# Designing a minibinder against glycine cleavage system H protein

Our target is the glycine cleavage system H protein of *Corynebacterium aurimucosum*.

Target sequence: MANLPSDFSYSEDHEWINATADSVVGSTVRIGITSVATDRLGEVVFAELPAVGDTVEHGETCGEVESTKSVSDLYSPVTGTVTAVNEGVHDDYAVINNDPFGEGWLFEVEVTEAGELMTADEYASANGVD

Starting binder: PLRYYTKYKDGSKIDVIVDNGIISVDVSVIIDGKEYKRHVHATYDVDADYQRLLELLTFYDDDGNILQRYLLFVRYKKGKVVAPLQKR

This is the structural model for those sequences.
């Protein structure tokens, strides 16, 4: 069973939010990519993140994650304004592989609208990791 | 020509020049207070919107023992260059 935090929400694009779907709108939340995504990508060597003050829209690209094997678009699972980015990621991108749900967080958003979100159980079932 | 230059807190530095179809990289790292250098270069298609260079650099002591490895990643995209250098 993947180590998916049970109190997070998850998108089809393999992003997590550190809040349940019912509590996301009107909150400021952290966002990152899941261990399912990092397992498929391999070793992350670069990430392009949105900037503080940017507007992001759910389901649209807002950056990129590059690995030794591939380049993948970074999507936002929510619509809102970026309030913080994880500058520590630029010191060591491997933190995204090693601690994707903790120190590997990518950016924070003050949320006005959510996309389609799954519980940890729904996400695990959809990706065959339960 | 484009240039990307960074100096790290430990005195290590990376200097990248992208000019006329060539990416040239000069790396200087500090390991146990001693400076080690490496030069790497590659060609790229001047018409490409995206190019990357990924190389594992291994530095050795005088006896041939591994001191440290660094992952060099140079990314040229849409007329911009970045080159994060990370310990392995």
């Amino acid at each position: 069973m993947a180590n998916l935090p049970s109190d997070f929400s998850y998108s089809e694009d393999h992003e997590w939010i550190n809040a349940t779907a019912d509590s996301v709108v009107g909150s400021t939340v952290r966002i990152g990519i899941t261990s399912v995504a990092t397992d498929r990508l391999g070793e992350v060597v670069f990430a392009e993140l949105p900037a503080v003050g940017d507007t992001v829209e759910h389901g649209e690209t807002c950056g990129e994650v590059e690995s030794t094997k591939s380049v993948s678009d970074l999507y936002s699972p929510v619509t809102g304004t970026v309030t913080a980015v994880n500058e520590g990621v630029h010191d060591d991108y491997a933190v995204i592989n090693n601690d994707p749900f903790g120190e590997g967080w990518l950016f924070e958003v003050e949320v006005t609208e959510a996309g389609e979100l799954m519980t940890a159980d729904e996400y695990a079932s959809a990706n065959g990791v339960d | 020509p484009l240039r990307y230059y960074t100096k790290y807190k430990d005195g290590s530095k990376i200097d990248v020049i992208v000019d006329n179809g060539i990416i040239s990289v000069d790396v200087s790292v500090i390991i146990d207070g001693k400076e080690y250098k490496r030069h790497v270069h590659a060609t790229y298609d001047v018409d490409a919107d995206y190019q990357r260079l990924l190389e594992l650099l291994t530095f050795y002591d005088d006896d041939g023992n591994i001191l440290q490895r660094y992952l060099l990643f140079v990314r040229y995209k849409k007329g911009k260059v970045v080159a994060p250098l990370q310990k392995r």

Every structure and binding outcome here comes from prediction, and none has been measured.

## The site around target Glu66, and the scaffold

We begin with p.Arg52Tyr. The binder's Arg52, on strand 5, forms a salt bridge with target Glu66 and hydrogen bonds to the backbone of target Ser67 and Thr68. Predicted affinity falls sharply, and the variant cannot be placed on the target with confidence. Tyrosine probably cannot replace arginine's combination of charge and hydrogen-bond donors. The starting binder remains our template, the best design so far, on which each variant is built.

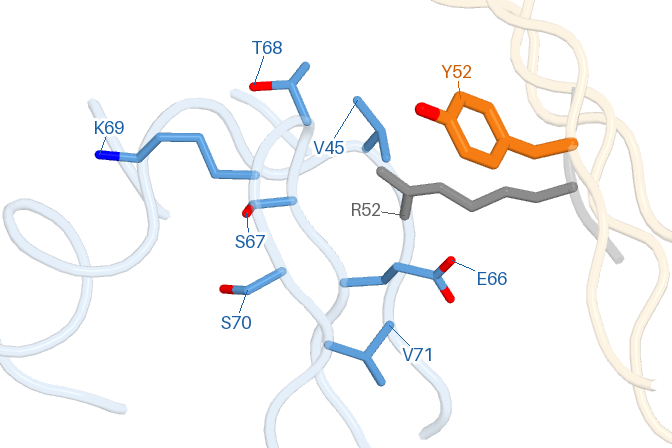
Here is p.Arg52Tyr, with the old side chain gray, the new one orange, and target residues, including Glu66, Ser67 and Thr68, blue. Each close-up shows one of several predicted models, with close polar atoms joined by dashes; the text counts only contacts that most of the models share.

Next comes p.Ile17Thr, on strand 2, where isoleucine has no steady contact with the target. Predicted affinity is essentially unchanged. Threonine makes no lasting contact either, which presumably explains the indifference, and we keep the template.

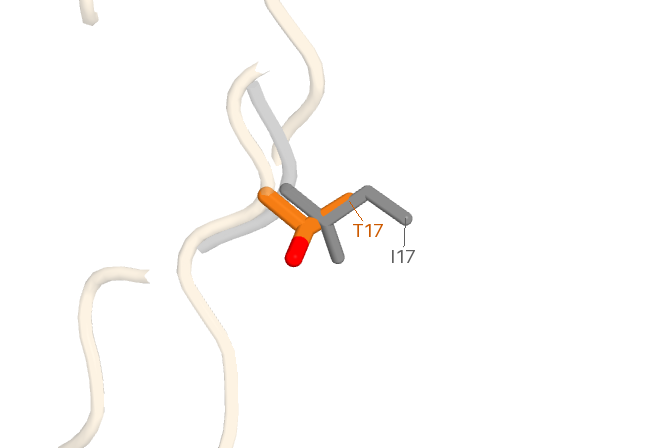
The site of p.Ile17Thr has no target residue near enough to draw.

## Target Val45, Phe46 and the surrounding glutamates

Now take p.Phe73Ser, p.Arg75Leu and p.Lys77Glu together, all on strand 6. Phe73 rests against target Val45 and Phe46. Arg75 touches target Phe46 and pairs with target Glu48, Glu64 and Glu66, while Lys77 pairs with that same Glu64. The result is a large predicted loss, with no reliable pose. Removing a ring and turning a positive strand negative likely suits this greasy, acid-rimmed patch poorly, though we cannot apportion the blame.

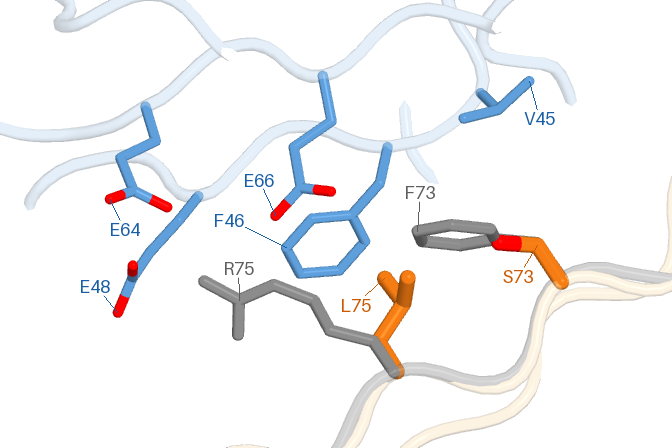
The variant is laid onto the template's pose, showing p.Arg75Leu and p.Phe73Ser near target Val45, Phe46, Glu48, Glu64 and Glu66.

What about p.Leu56Ile, p.Phe73Tyr and p.Gln86Leu? Leu56 has no steady partner, Phe73 covers target Val45 and Phe46, and Gln86, on strand 7, leans on target Tyr93 and hydrogen bonds to its backbone. Predicted affinity falls steeply. With no dependable pose to inspect, we cannot say which substitution, or which combination, is responsible.

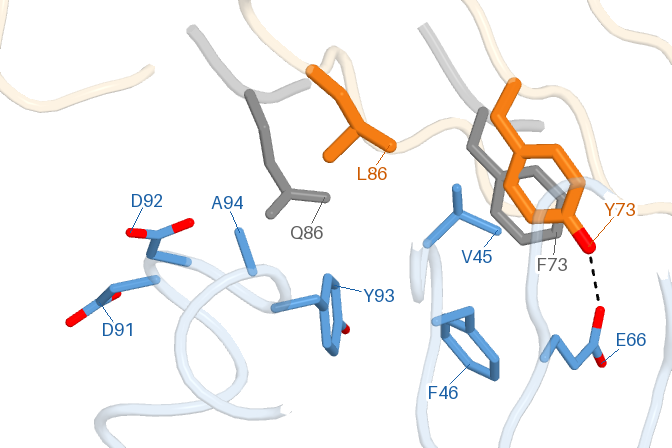
We see p.Phe73Tyr and p.Gln86Leu with target Val45, Phe46, Glu66 and Tyr93.

Back on strand 5, p.Tyr50Asn replaces a tyrosine that lies against target Glu66 and hydrogen bonds to it. This gives a predicted loss. Asparagine holds no steady contact, probably because it is too short to reach. Binder Phe73 picks up target Glu66 and binder Pro84 picks up target Phe46, apparently without making up the difference.

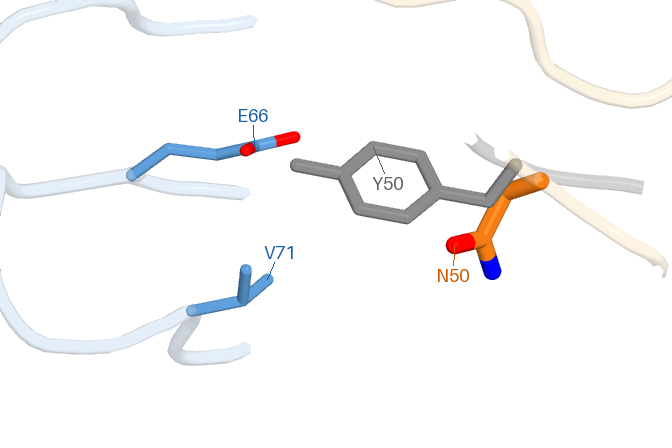
This view shows p.Tyr50Asn beside target Glu66 and Val71.

Consider p.Phe73Ile with p.Arg88Tyr. Phe73 is our ring over target Val45 and Phe46, and Arg88, at the binder's end, forms a salt bridge with target Glu43. The predicted loss is large, and the docking becomes uncertain. A branched isoleucine may cover the patch less well than a flat ring, but this pair does not isolate that effect.

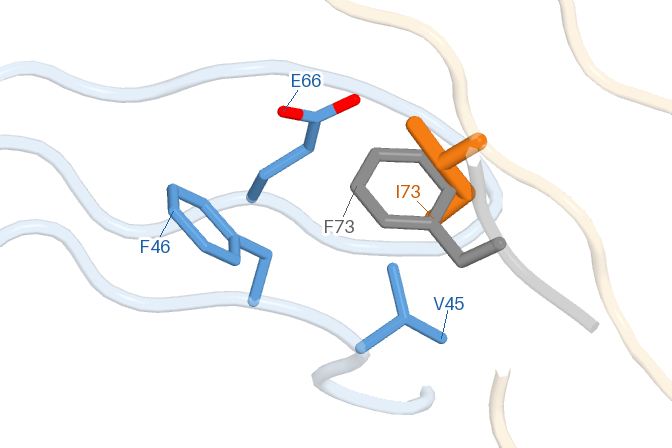
Target Val45, Phe46 and Glu66 surround p.Phe73Ile.

With p.Leu71Ile, we reshape a strand 6 side chain that touches target Val45. Predicted affinity holds about level. Isoleucine sits against target Glu43 instead, and binder Phe73 adds contact with target Glu66. The position seems to accept either aliphatic shape, and the template keeps its leucine.

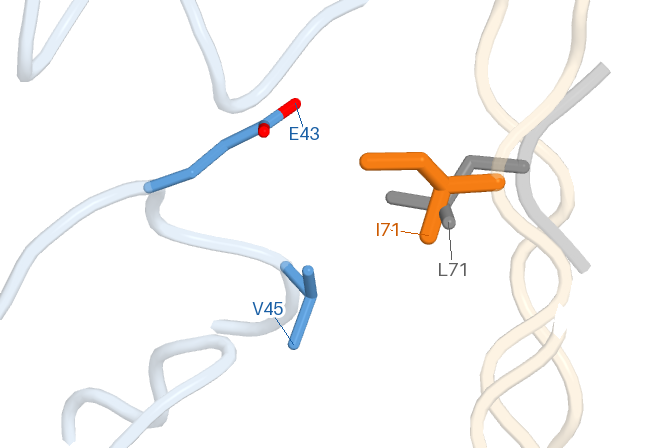
Here p.Leu71Ile appears with target Glu43 and Val45.

We return to p.Arg52Tyr, now accompanied by p.Pro84Tyr. Arg52, you recall, holds target Glu66 and the backbone just beyond it, while Pro84, on strand 7, rests on target Tyr93. Predicted affinity falls, and no trustworthy pose emerges. Losing the arginine is again a plausible cause. The loss is milder than with p.Arg52Tyr alone, but we have no contacts to explain why.

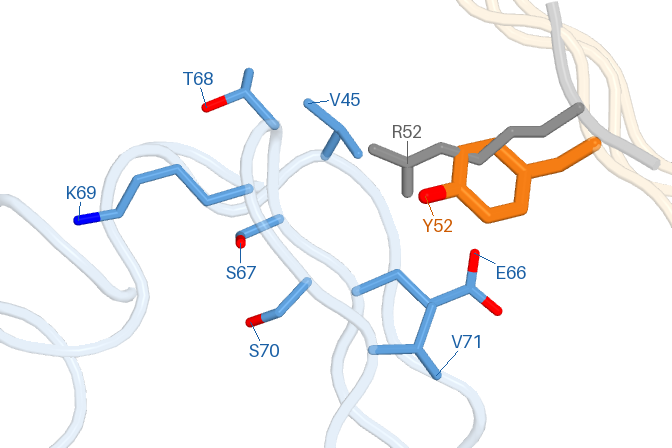
This variant's p.Arg52Tyr is drawn with target Val45 and the stretch from Glu66 to Val71.

Now combine p.Ala42Leu with p.Phe73Tyr. Ala42, on strand 4, has no steady target contact, and Phe73 lies over target Val45 and Phe46. We get a predicted gain, and both substitutions enter the template. Tyr73 keeps the ring's packing and adds a hydrogen bond to target Glu66, while Leu42 finds no partner. Elsewhere, binder Arg52 now touches target Val71, binder Arg75 packs against target Glu66 as binder Tyr50 stops doing so, and binder Gln86 hydrogen bonds to the backbone of target Val44.

The new hydroxyl is an attractive explanation, but Leu42 could contribute indirectly. Remember, too, that this same tyrosine was part of a large predicted loss in different company.

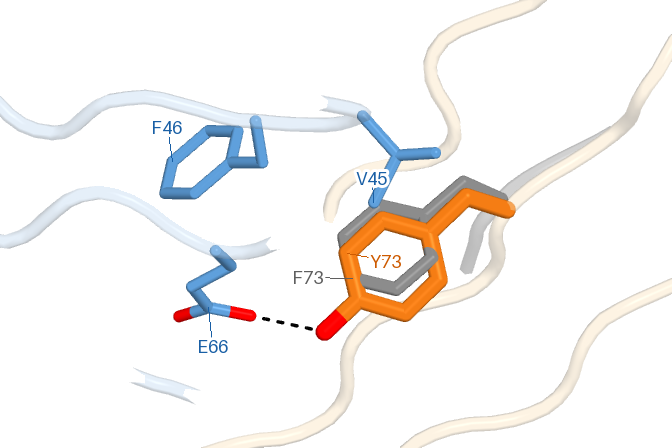
We see p.Phe73Tyr facing target Val45, Phe46 and Glu66.

On that template we try p.Leu54Phe, where the strand 5 leucine contacts target Thr68. Predicted affinity rises. Phenylalanine keeps Thr68 and also reaches target Val45, although binder Arg75 loses its packing against target Glu66. The larger ring probably fills the space between those target residues better. This substitution stands alone, so it earns the credit, and we carry it forward.

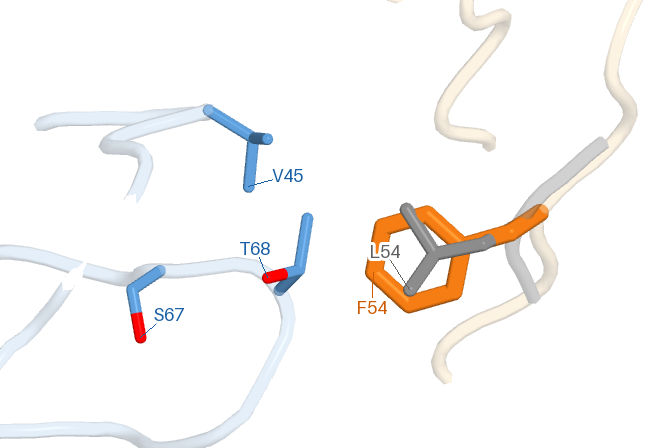
Target Val45, Ser67 and Thr68 frame p.Leu54Phe.

## Target His90 to Tyr93, and the charged contacts

Next are p.Tyr8Phe and p.Arg75Lys. In the current template, Tyr8 on strand 1 touches target Asp91, and Arg75 lies on target Phe46 while pairing with target Glu48, Glu64 and Glu66. A large predicted loss follows. Phe8 only grazes target His90 and Asp91. Lys75 keeps target Glu64 and Glu66 but gives up Glu48 and Phe46, and binder Tyr50 loses its hold on target Glu66 and Val71. Charge alone may be insufficient without arginine's broad, flat tip, though the missing Tyr8 hydroxyl could also matter.

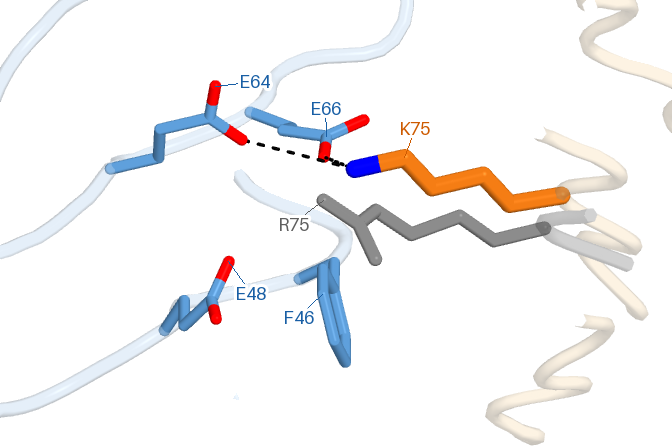
Here is p.Arg75Lys among target Phe46, Glu48, Glu64 and Glu66.

How about p.Lys9Glu with p.Gln86Ser? Lys9, in a loop, forms a salt bridge with target Asp91, and Gln86 bonds to the backbone of target Val44. Predicted affinity hardly moves, so the template stays. Glu9 now puts like charge near Asp91, Ser86 merely brushes target Glu43 and Val45, and binder Pro84 gains contact with target Phe46. Perhaps the old contacts contribute little, or the new packing offsets their loss.

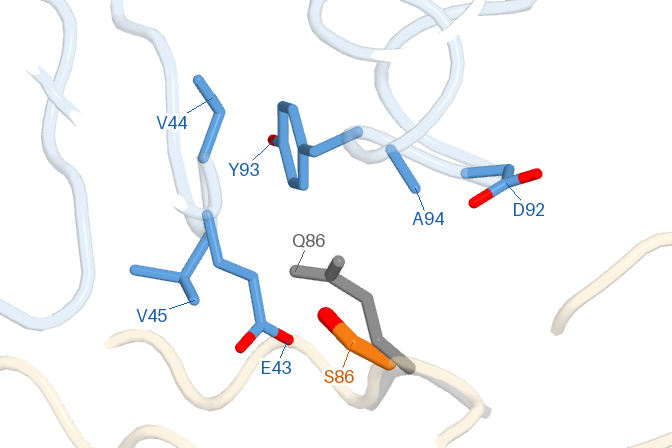
This view shows p.Gln86Ser near target Glu43, Val44, Val45 and Tyr93.

Another variant brings together p.Tyr8Arg, p.Lys77Ala and p.Pro84Leu. The old residues, respectively, touch target Asp91, pair with target Glu64 and rest on target Tyr93. Predicted affinity falls a long way, leaving no convincing pose. Both variants that remove Lys77 fare badly, which suggests its salt bridge matters, but each carries other substitutions too.

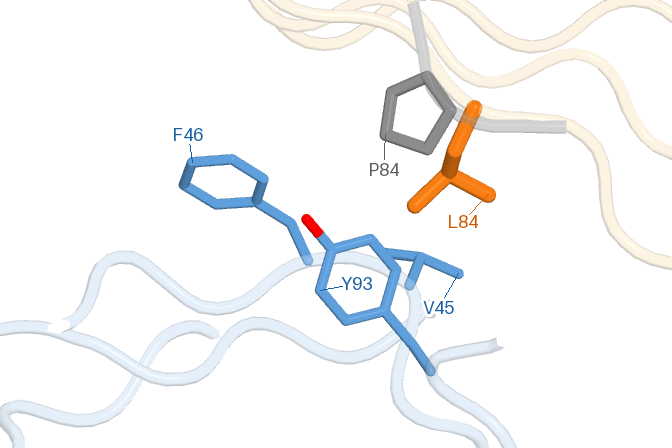
Target Val45, Phe46 and Tyr93 are drawn around p.Pro84Leu.

With p.Arg88Glu, we reverse the charge of the residue that pairs with target Glu43. There is no appreciable predicted change, even though Glu88 now sits near that like charge. A chain end is often mobile and exposed to water, which may soften attraction and repulsion alike. The template retains Arg88.

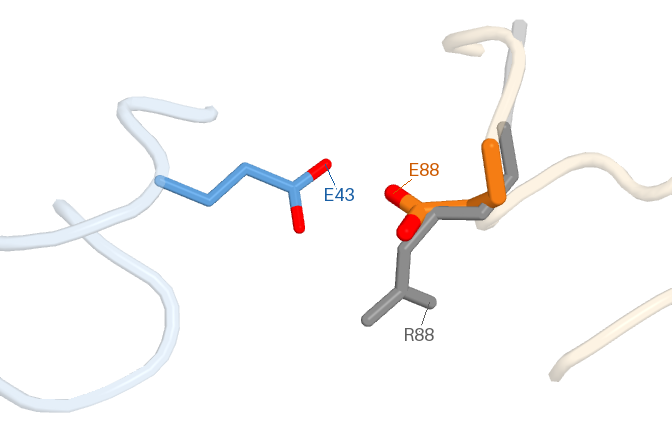
We see p.Arg88Glu next to target Glu43.

## The target backbone at Ser67 and Val45

Take p.Arg52Ala, p.Leu71His and p.Arg88Lys. Arg52 now pairs with target Glu66, bonds to the backbone of target Ser67 and touches target Val71. Leu71 only skims target Glu43, Val45 and Thr68, and Arg88 pairs with that Glu43. We see a large predicted loss and no settled pose. Since position 88 tolerates even charge reversal, suspicion falls mainly on removing Arg52, though the histidine may add to it.

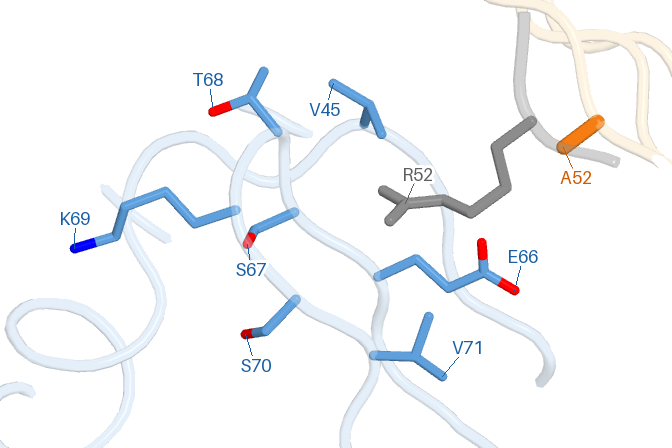
Here p.Arg52Ala appears with target Glu66, Ser67, Thr68 and Val71.

Now p.Arg52Ile, on its own, replaces that same arginine and its links to target Glu66, Ser67 and Val71. Predicted affinity falls heavily, and the binder's placement is again uncertain. Isoleucine offers hydrophobic surface but neither charge nor side-chain hydrogen bonds. Together with the tyrosine and alanine variants, this suggests that the site needs arginine's reach and polar tip.

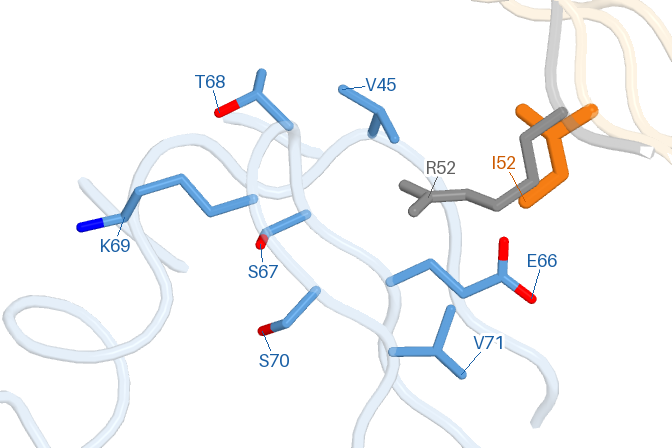
Target Val45 and Glu66 through Val71 are shown around p.Arg52Ile.

Consider p.Val29Pro, p.Pro84Ser and p.Gln86Asn. Val29 lies in a loop without steady target contact, Pro84 rests on target Tyr93, and Gln86 bonds to the backbone of target Val44. The outcome is a predicted gain, and all three join the template. Ser84 keeps Tyr93 and hydrogen bonds to the backbone of target Val45, Asn86 packs against that valine, and Pro29 has no steady partner.

Across the sheet, binder Thr6 hydrogen bonds to target His90, which binder Tyr8 now touches too. Binder Lys9 trades its salt bridge with target Asp91 for a hydrogen bond from its own backbone, and binder Tyr50 lets go of target Glu66 and Val71. Serine can donate hydrogen bonds where proline cannot, which may help reseat the binder, but no variant isolates it.

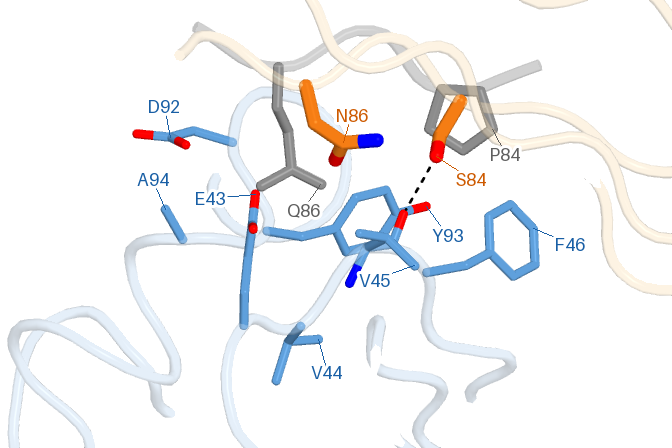
We see p.Gln86Asn and p.Pro84Ser alongside target Val44, Val45, Phe46 and Tyr93.

## The whole interface

That variant is our best design overall, with a large predicted gain over the start. It carries p.Val29Pro, p.Ala42Leu, p.Leu54Phe, p.Phe73Tyr, p.Pro84Ser and p.Gln86Asn, and its modelled interface is a confident one.

Final binder: PLRYYTKYKDGSKIDVIVDNGIISVDVSPIIDGKEYKRHVHLTYDVDADYQRLFELLTFYDDDGNILQRYLLYVRYKKGKVVASLNKR

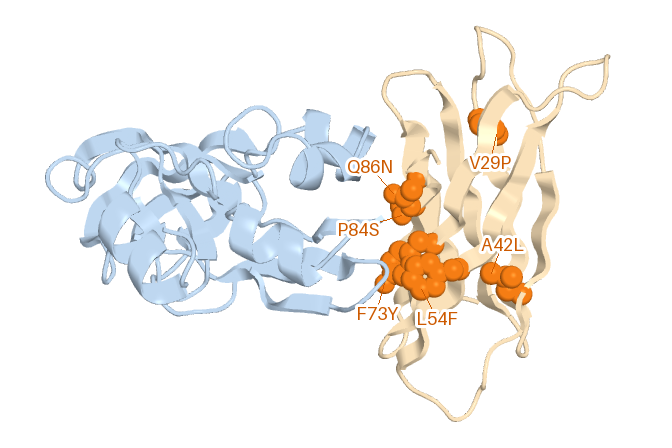
The whole final complex shows the target in pale blue, the binder in pale orange, and side chains that differ from the start as orange spheres.

So what does this target want? The predictions favor aromatic rings at the center: phenylalanine at binder position 54 against target Thr68, and tyrosine at 73, covering target Val45 and Phe46 while bonding to Glu66. Around them, they favor positive side chains. Binder Arg52 has the clearest support, and ends up holding the target's Ser67 backbone and Val71. Binder Arg75 pairs with target Glu48 and Glu66, and binder Lys77 with target Glu64.

On strand 7, the predictions favor small polar residues at 84 and 86 beside target Val45, though these, like positions 73, 75 and 77, are tested only in combinations. Binder positions 17 and 88 look forgiving, and 71 accepts isoleucine. What the predictions discourage is replacing Arg52, giving up the ring at 73, or trimming or reversing the positive side chains that face the target's Glu48, Glu64 and Glu66.